Client: My target is a sigma factor from Streptosporangiaceae, possibly just one domain of it. The site is helical, with greasy side chains lying beside acidic ones. How can a nanobody cover the first kind while giving the second polar partners?

Target: MSGVEHDFGAFVAARATSLLRVAYLACGDETEAEDLLQTALERTYRKWDRVDHDNPEPYVRRVIVNAAISRARRRAVLSIVPMHSPPERPARGGGPG

Starting nanobody: QVQLVESGGGLVQAGGSLRLSCAASGFTGSLSYYHWYRQAPGKEREWVAAIFVSSGSTHYADSVKGRFTISRDNAKNTVYLQMNSLKPEDTAVYYCNVLQARRGLRVYHYWGQGTQVTVSA

Modelled complex:
């Protein structure tokens, strides 16, 4: 098991918690943060040959923040058009046993 | 309570194929990113492949691209590793691993017990 960030999967395994926290800081919701991180990781994989494999985290943080900005812009558009629309982030109930 | 059980390992000659399975149960989080790792005697554990369950997006280490395929069957909650064109250097214990997001902004690793793959020359 390697702490080296050369392989995409090894990088994700090593940094997932810190990146999830970046996503949460960007959006304020735990469920949305999980979705943002997944989106960012998929986008990062598609561009992996462009990423500095010795230090990929700054690139991924930028992707997370950009995805969060894009989602916030979409929400602002929806809020303007329907003045009383309910929030898109309903509570997620129930724990599976 | 997350449980992972690998199967499908065995002895095969070089050039042969094997299909590994990882059966999963007990998930409570939404982030599911399955990995296969392998560890040969005297070597560090090495990442092999990964799949995001929700999108089906797949990722591979360079050493296995074009030879190995990771896939999933949501009906059985099972992830597979199809290993083709096997080489002696693929000999290792193969481990299934999953990342699960938990409350408190933590991502946890869960590991299976491993399954032995031996590729003879």
């Amino acid at each position: 098991m390697s702490g080296v960030e050369h392989d995409f999967g090894a990088f994700v395994a090593a940094r997932a918690t810190s990146l999830l926290r970046v996503a949460y800081l960007a959006c304020g919701d735990e469920t949305e943060a999980e979705d943002l991180l997944q989106t960012a990781l998929e986008r990062t994989y598609r561009k992996w040959d462009r990423v500095d494999h010795d230090n990929p985290e700054p690139y991924v943080r930028r992707v997370i923040v950009n995805a969060a900005i894009s989602r916030a812009r979409r929400r602002a558009v929806l809020s303007i058009v329907p003045m009383h629309s309910p929030p898109e982030r309903p509570a997620r109930g129930g724990g599976p046993g | 309570q997350v449980q992972l059980v690998e199967s499908g390992g065995g002895l095969v000659q070089a050039g042969g194929s094997l299909r590994l399975s990882c059966a999963a149960s007990g998930f409570t989080g939404s982030l599911s990113y399955y990995h296969w790792y392998r560890q040969a005697p005297g070597k560090e554990r090495e990442w092999v492949a990964a799949i995001f369950v929700s999108s089906g997006s797949t990722h591979y280490a360079d050493s296995v691209k074009g030879r190995f395929t990771i896939s999933r069957d949501n009906a059985k909650n099972t992830v597979y590793l199809q290993m083709n064109s096997l080489k002696p250097e693929d000999t290792a214990v193969y481990y299934c691993n999953v990342l699960q997001a938990r409350r408190g902004l933590r991502v946890y690793h869960y590991w299976g017990q491993g399954t032995q793959v031996t590729v003879s020359a």

Consultant: We can compare mutants with the parent, meaning the best design so far, numbering each chain sequentially. Every structure and binding effect here is computed, and none is measured.

At the start, the binder's CDR1 reaches target F8, V12, E34, L37 and Q38. CDR2 covers Q38 to Y45, and CDR3 runs along A13 to Y24 and over to E30 and E34.

Client: What does S30R+S54N do to the binder?

Consultant: Predicted affinity rises. In CDR1, S30 offered target E34 a hydrogen bond, whereas R30 forms a salt bridge with it and also bonds to target T31. In CDR2, N54 keeps the hydrogen bond to target Q38, which binder S55 now joins. A positive charge plausibly suits this acidic stretch, though the edits share the credit. This becomes the parent.

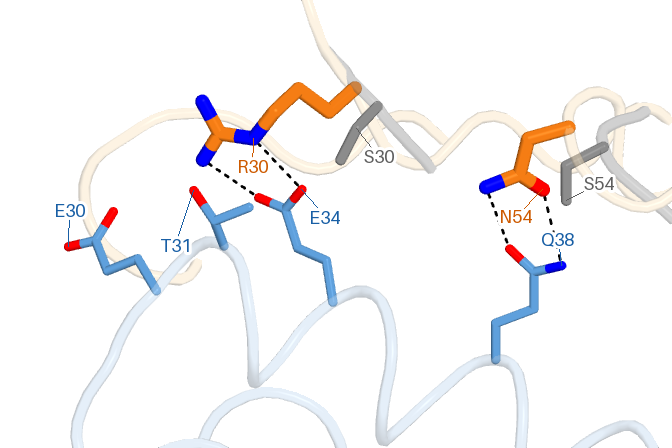
S30R+S54N near target E30, T31, E34 and Q38, with old side chains gray, new ones orange and target residues blue. In every panel, a dashed line is a polar contact in that particular model; the discussion ignores those that don't recur across predictions.

Client: And R30Y+A101V?

Consultant: Predicted affinity falls sharply, with no reliable docking to inspect. Tyrosine cannot make R30's salt bridge, and valine adds bulk where CDR3's A101 rests against target E34. Either could be responsible.

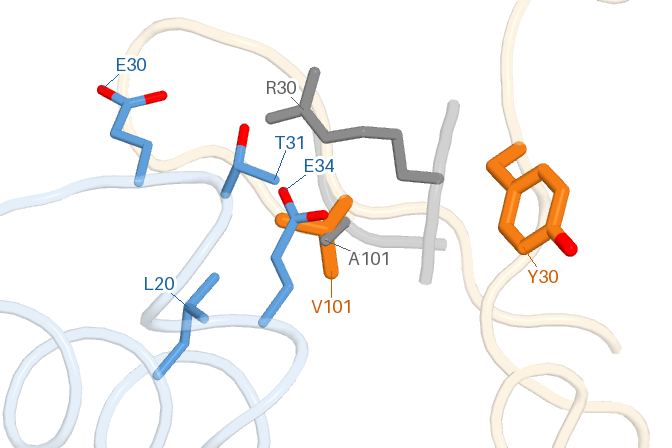
R30Y+A101V laid onto the parent's pose, near target L20, E30, T31 and E34.

Client: How about G104Y+V107Y, both in CDR3?

Consultant: Predicted affinity holds about level. Y104 only grazes target R21, much as glycine did. Y107 keeps valine's contacts with target A16 and L20 and its backbone bond to T17, while reaching L37 and hydrogen bonding to E34. However, binder R30 and L31 lose their packing against E34, so gains and losses may cancel. The parent stays.

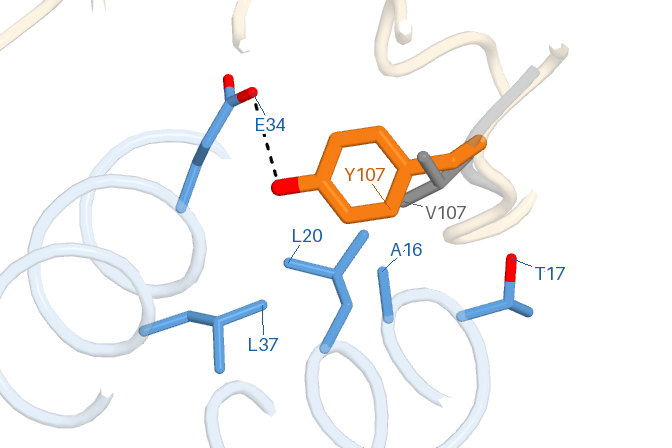
V107Y among target A16, T17, L20, E34 and L37.

Client: What happens with Y33I+L105Y+V107L?

Consultant: There is a large fall in predicted affinity, and the complex cannot be placed with confidence. In the parent, CDR1's Y33 covers target V12, L105 nestles among L20, R21, Y24 and E30, and V107 lies alongside. The replacements are all largely hydrophobic, which suggests that shape matters as well as greasiness.

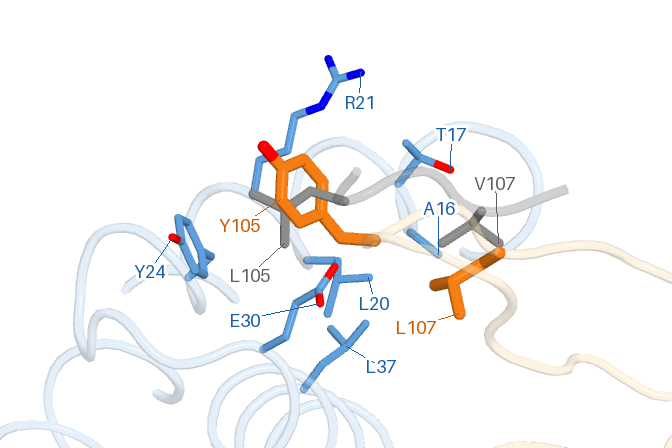
L105Y+V107L near target A16, T17, L20, R21, Y24, E30 and L37.

Client: Suppose we make R30M+N54S.

Consultant: Predicted affinity falls. M30 lies against target E34 and D35, but offers neither the salt bridge nor the hydrogen bond to T31. S54 bonds to both Q38 and E42, while binder S55 lets go of Q38. Losing the charge beside those acids is a likely cost, though it isn't isolated here.

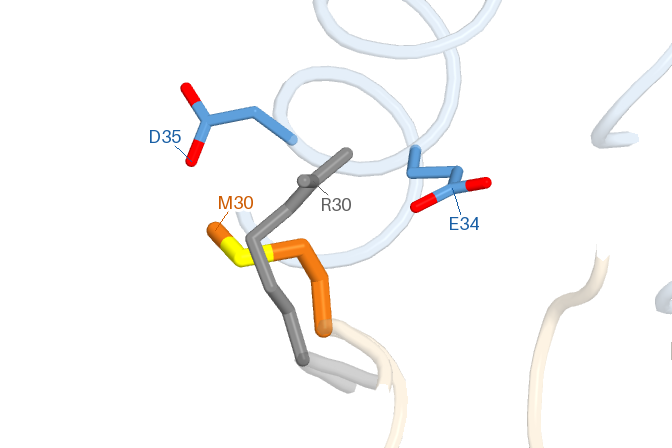
R30M beside target E34 and D35, with the old binder laid onto the new pose.

Client: What about smaller side chains, R30T+Y33G+L99T?

Consultant: Predicted affinity falls steeply, leaving no trustworthy pose. Binder Y33 and CDR3's L99 both cover target V12 in the parent. Shrinking them probably strips that hydrophobic cover, just as R30's salt bridge is removed.

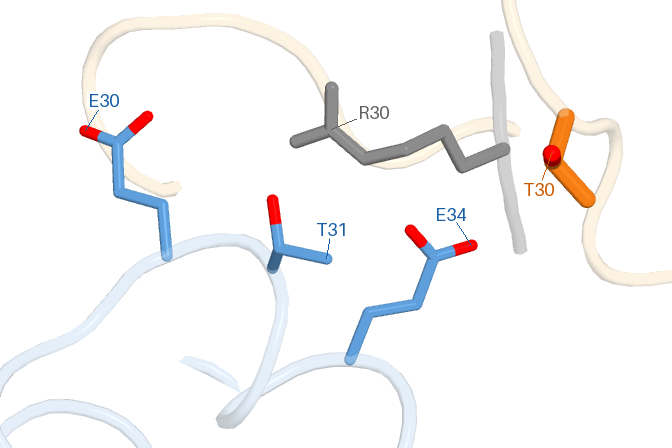
R30T near target E30, T31 and E34.

Client: Does Y33F+S57Y change anything?

Consultant: Yes, predicted affinity falls. F33 still covers target V12 and adds L41, while CDR2's Y57 trades serine's contact with E42 for Y45 and R46. Meanwhile, binder R30 switches its salt bridge from E34 to D35, and F52 and S55 both lose Q38. That weaker hold on Q38 may outweigh the new aromatic contacts.

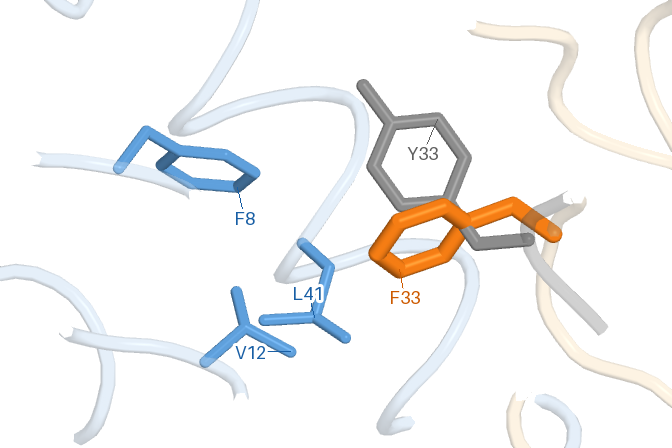
Y33F near target F8, V12 and L41, with the old binder laid onto the new pose.

Client: Take F52Y+H109N.

Consultant: That mutant's predicted affinity falls. CDR2's F52 sat against target Q38, L41 and E42, but Y52 finds no lasting contact, and the binder shifts. In CDR3, N109 merely brushes target A13, where histidine both packed and bonded to the backbone. The added hydroxyl may fit poorly near L41, but both positions lose contacts.

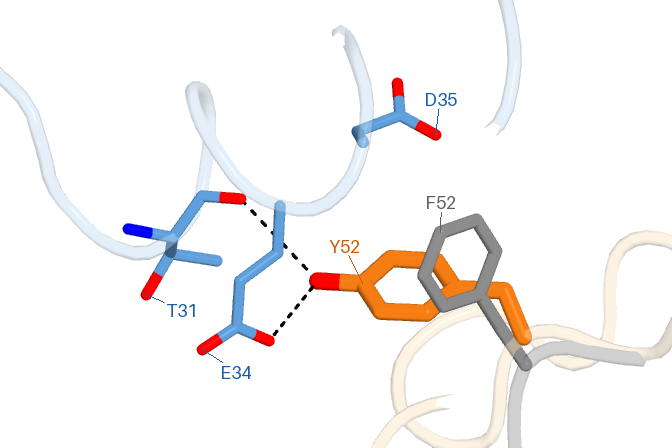
F52Y with target T31, E34 and D35 drawn, and the old binder laid onto the new pose.

Client: Where does L31F+Y108E leave us?

Consultant: Predicted affinity rises. In the parent, CDR1's L31 touches only target E34, whereas F31 spreads across E34, L37 and Q38. A flat, nonpolar ring seems well suited to lying along this helix. Position 108 in CDR3 has no steady contact before or after, so the contacts point to F31, although an indirect effect of E108 is possible. Both edits enter the parent.

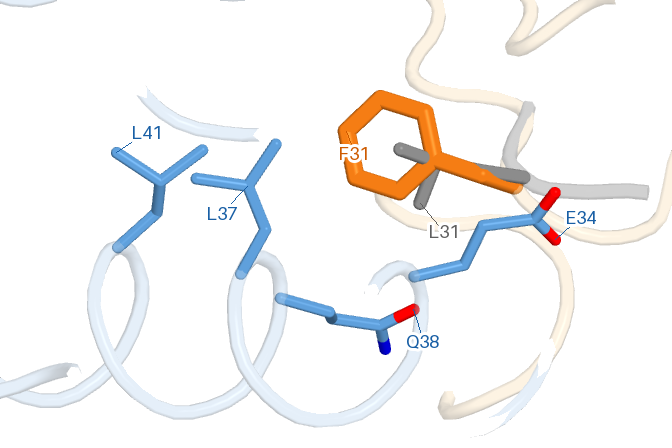
L31F beside target E34, L37, Q38 and L41.

Client: And F52Y+N54G on that parent?

Consultant: Predicted affinity falls a long way. Y52 keeps target Q38 but loses L41 and E42, and glycine gives up N54's hydrogen bond to Q38. Tyrosine at 52 has now lost the L41 contact in both settings, which suggests that this spot prefers a plain ring.

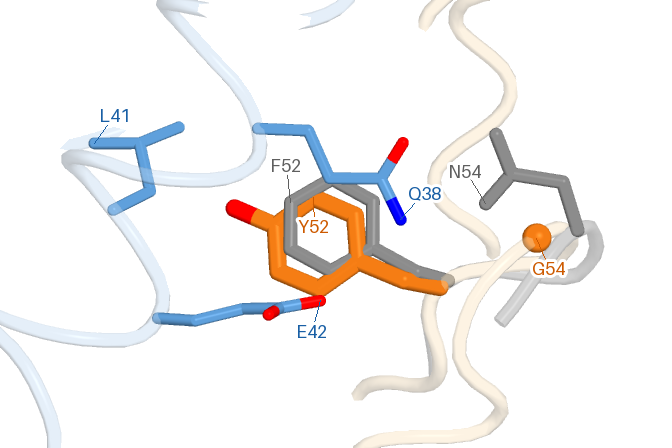
F52Y+N54G beside target Q38, L41 and E42.

Client: How does Y33D+N54D+A101P fare?

Consultant: Its predicted affinity falls heavily, and no dependable pose emerges. D33 puts a charge where a ring covered hydrophobic target V12, D54 brings an acid near target D35 and E42, and proline constrains the CDR3 backbone. Any of these could hurt.

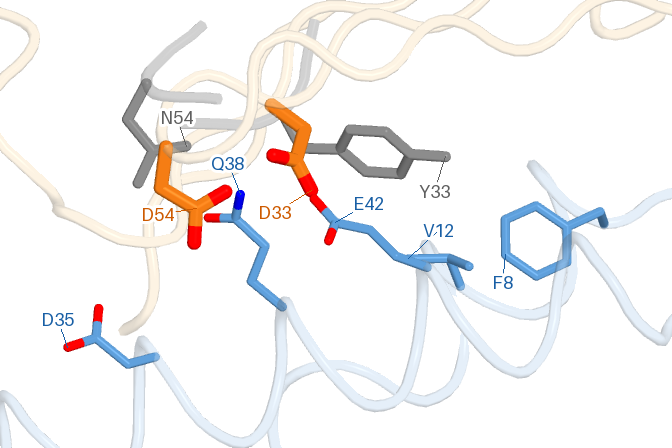
Y33D+N54D laid onto the parent's pose, near target F8, V12, D35, Q38 and E42.

Client: What of L99Y+A101V+G104E?

Consultant: Predicted affinity falls far below the parent's, with the placement unresolved. Binder L99 fits against target V12 and A13, and A101 against E34, so larger side chains may crowd them. E104 would also put an acid near target E30, though R21 is close too.

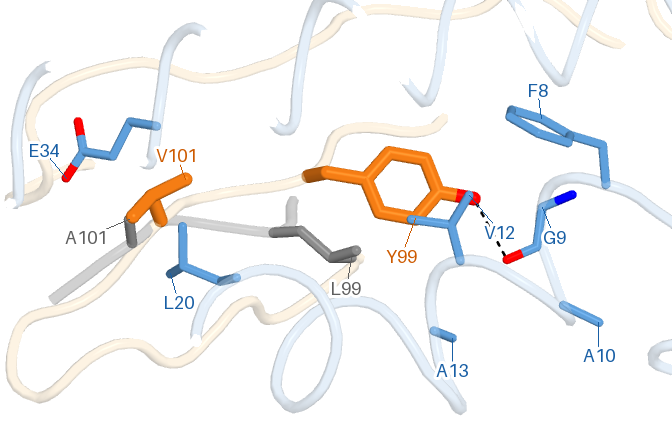
L99Y+A101V near target F8, G9, A10, V12, A13, L20 and E34.

Client: Consider F31Y+S57K.

Consultant: A large fall is predicted in affinity, again without a credible pose. Y31 adds a hydroxyl to the ring lying on target E34, L37 and Q38, and burying it could be costly. K57 might have been expected to suit target E42, which S57 touches, so charge matching alone doesn't explain this result.

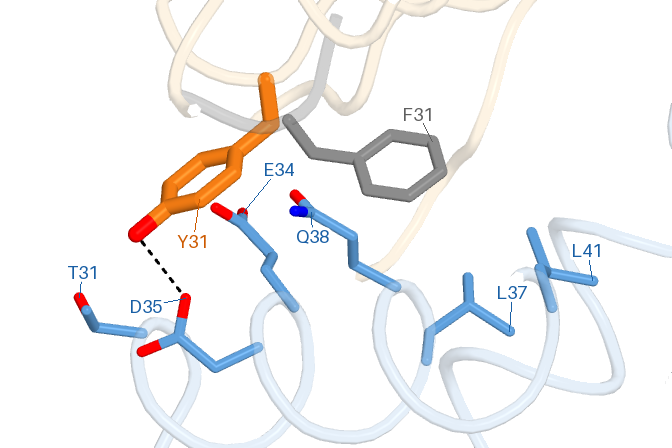
F31Y among target T31, E34, D35, L37, Q38 and L41.

Client: And if the edits are F31T+S55Y+G104Q?

Consultant: Predicted affinity falls greatly, and the binder's position is uncertain. Threonine cannot span the surface that F31 covers, and a bulky tyrosine is unlikely to reproduce S55's hydrogen bonds to target Q38 and E42. G104 made little contact, so Q104's part is unclear.

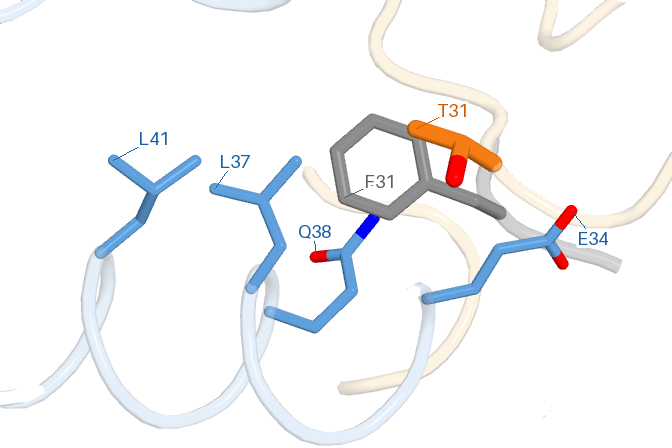
F31T near target E34, L37, Q38 and L41.

Client: What comes of G29S+R102S+H109N?

Consultant: Predicted affinity rises. In CDR1, S29 hydrogen bonds to target E34, where glycine made no lasting contact. Its neighbour R30 gains a backbone bond to E34, packing against T31 and a salt bridge with D35. CDR3's position 102 has no steady contact either way, N109 gives up histidine's hold on A13, and binder H35 and W47 lose contacts around target D7 to G9. The richer polar network at CDR1 seems to outweigh those losses, though no single edit can be credited. This is the new parent.

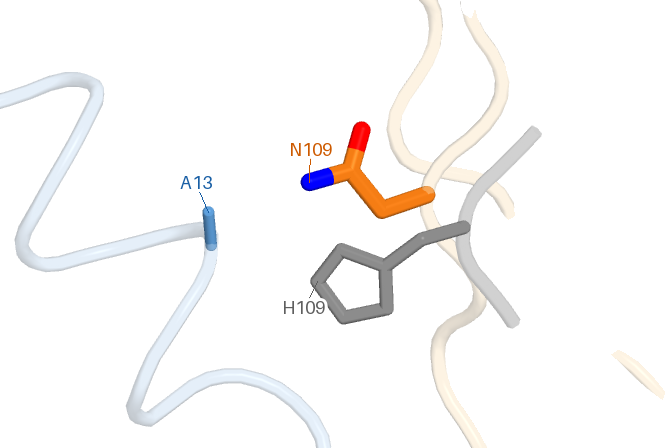
H109N beside target A13.

Client: How about F31R+Y33W?

Consultant: Predicted affinity falls markedly. R31 forms a salt bridge with target D35 but abandons L37 and L41, both of which F31 covers in this parent. W33 keeps V12 and gains Q38 and L41 while losing F8. The binder shifts, and R30 loses its own bridge to D35. The new charge pair appears only to replace an existing one, at the expense of hydrophobic fit.

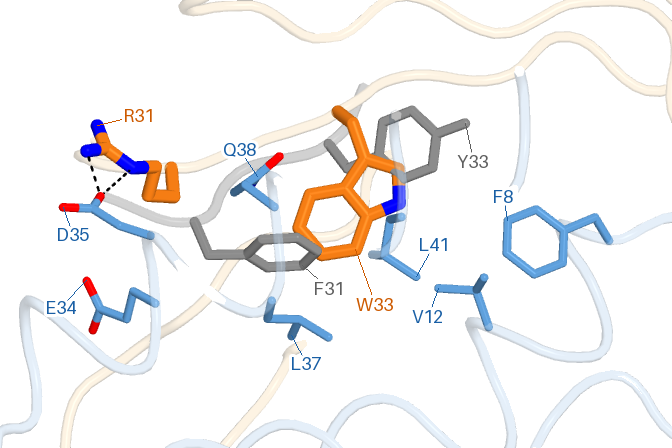
F31R+Y33W near target F8, V12, E34, D35, L37, Q38 and L41.

Client: And F31I+S55E+R106Q?

Consultant: Predicted affinity falls by a wide margin. I31 keeps none of the ring's contacts with target E34, L37, Q38 and L41. E55 gains a salt bridge with target R46, but loses serine's hydrogen bonds and presses its charge against E42, which probably repels it. In CDR3, Q106 only skims the target, as arginine did.

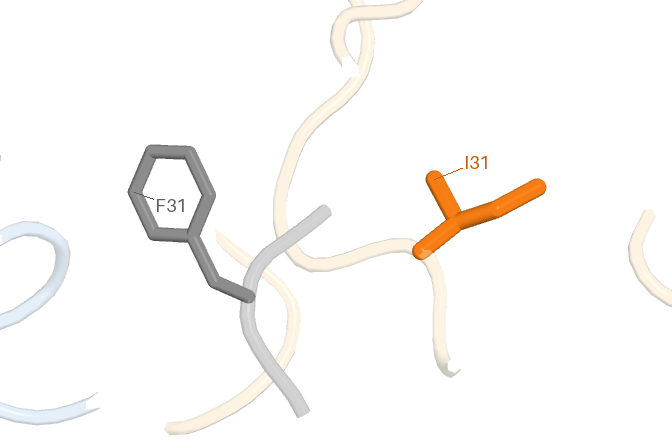
F31I, with the old binder laid onto the new pose and no target residue close enough to draw.

Client: Which design comes out best overall?

Consultant: The one carrying G29S+S30R+L31F+S54N+R102S+Y108E+H109N. Its predicted affinity is far above that of the start, and its interface is modelled with confidence.

Final nanobody: QVQLVESGGGLVQAGGSLRLSCAASGFTSRFSYYHWYRQAPGKEREWVAAIFVNSGSTHYADSVKGRFTISRDNAKNTVYLQMNSLKPEDTAVYYCNVLQASRGLRVENYWGQGTQVTVSA

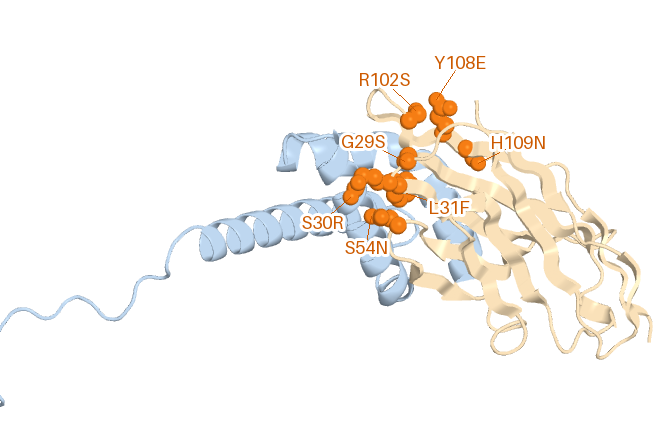
The whole final complex, with the target pale blue, the binder pale orange and side chains that differ from the start as orange spheres.

Client: So what does this target want from a binder?

Consultant: The predictions favor polar partners for its acids, right beside well-fitted nonpolar cover. On the binder, that means S29 bonding to target E34, a positive R30 pairing with D35, and phenylalanine at 31 lying across E34, L37, Q38 and L41. CDR2 is best served by phenylalanine at 52 over L41, with small neutral hydrogen bonders next to it: N54, which bonds to D35 in the final design, and S55, which bonds to Q38 and E42.

Binder Y33 and L99 cover the hydrophobic patch around target V12, and A101 stays small against E34. L105 and V107 rest on the helix around L20, making backbone bonds to R21 and T17. Position 107 seems to have room for tyrosine, and the histidine at 109 appears dispensable.

The predictions argue against removing the charge at 30, replacing phenylalanine at 31 or 52 even with tyrosine, resizing 33, 99 or 101, and placing acids at 54 or 55. Since every mutant combines edits, these are inferences from patterns, and whether any of these designs really binds remains unknown.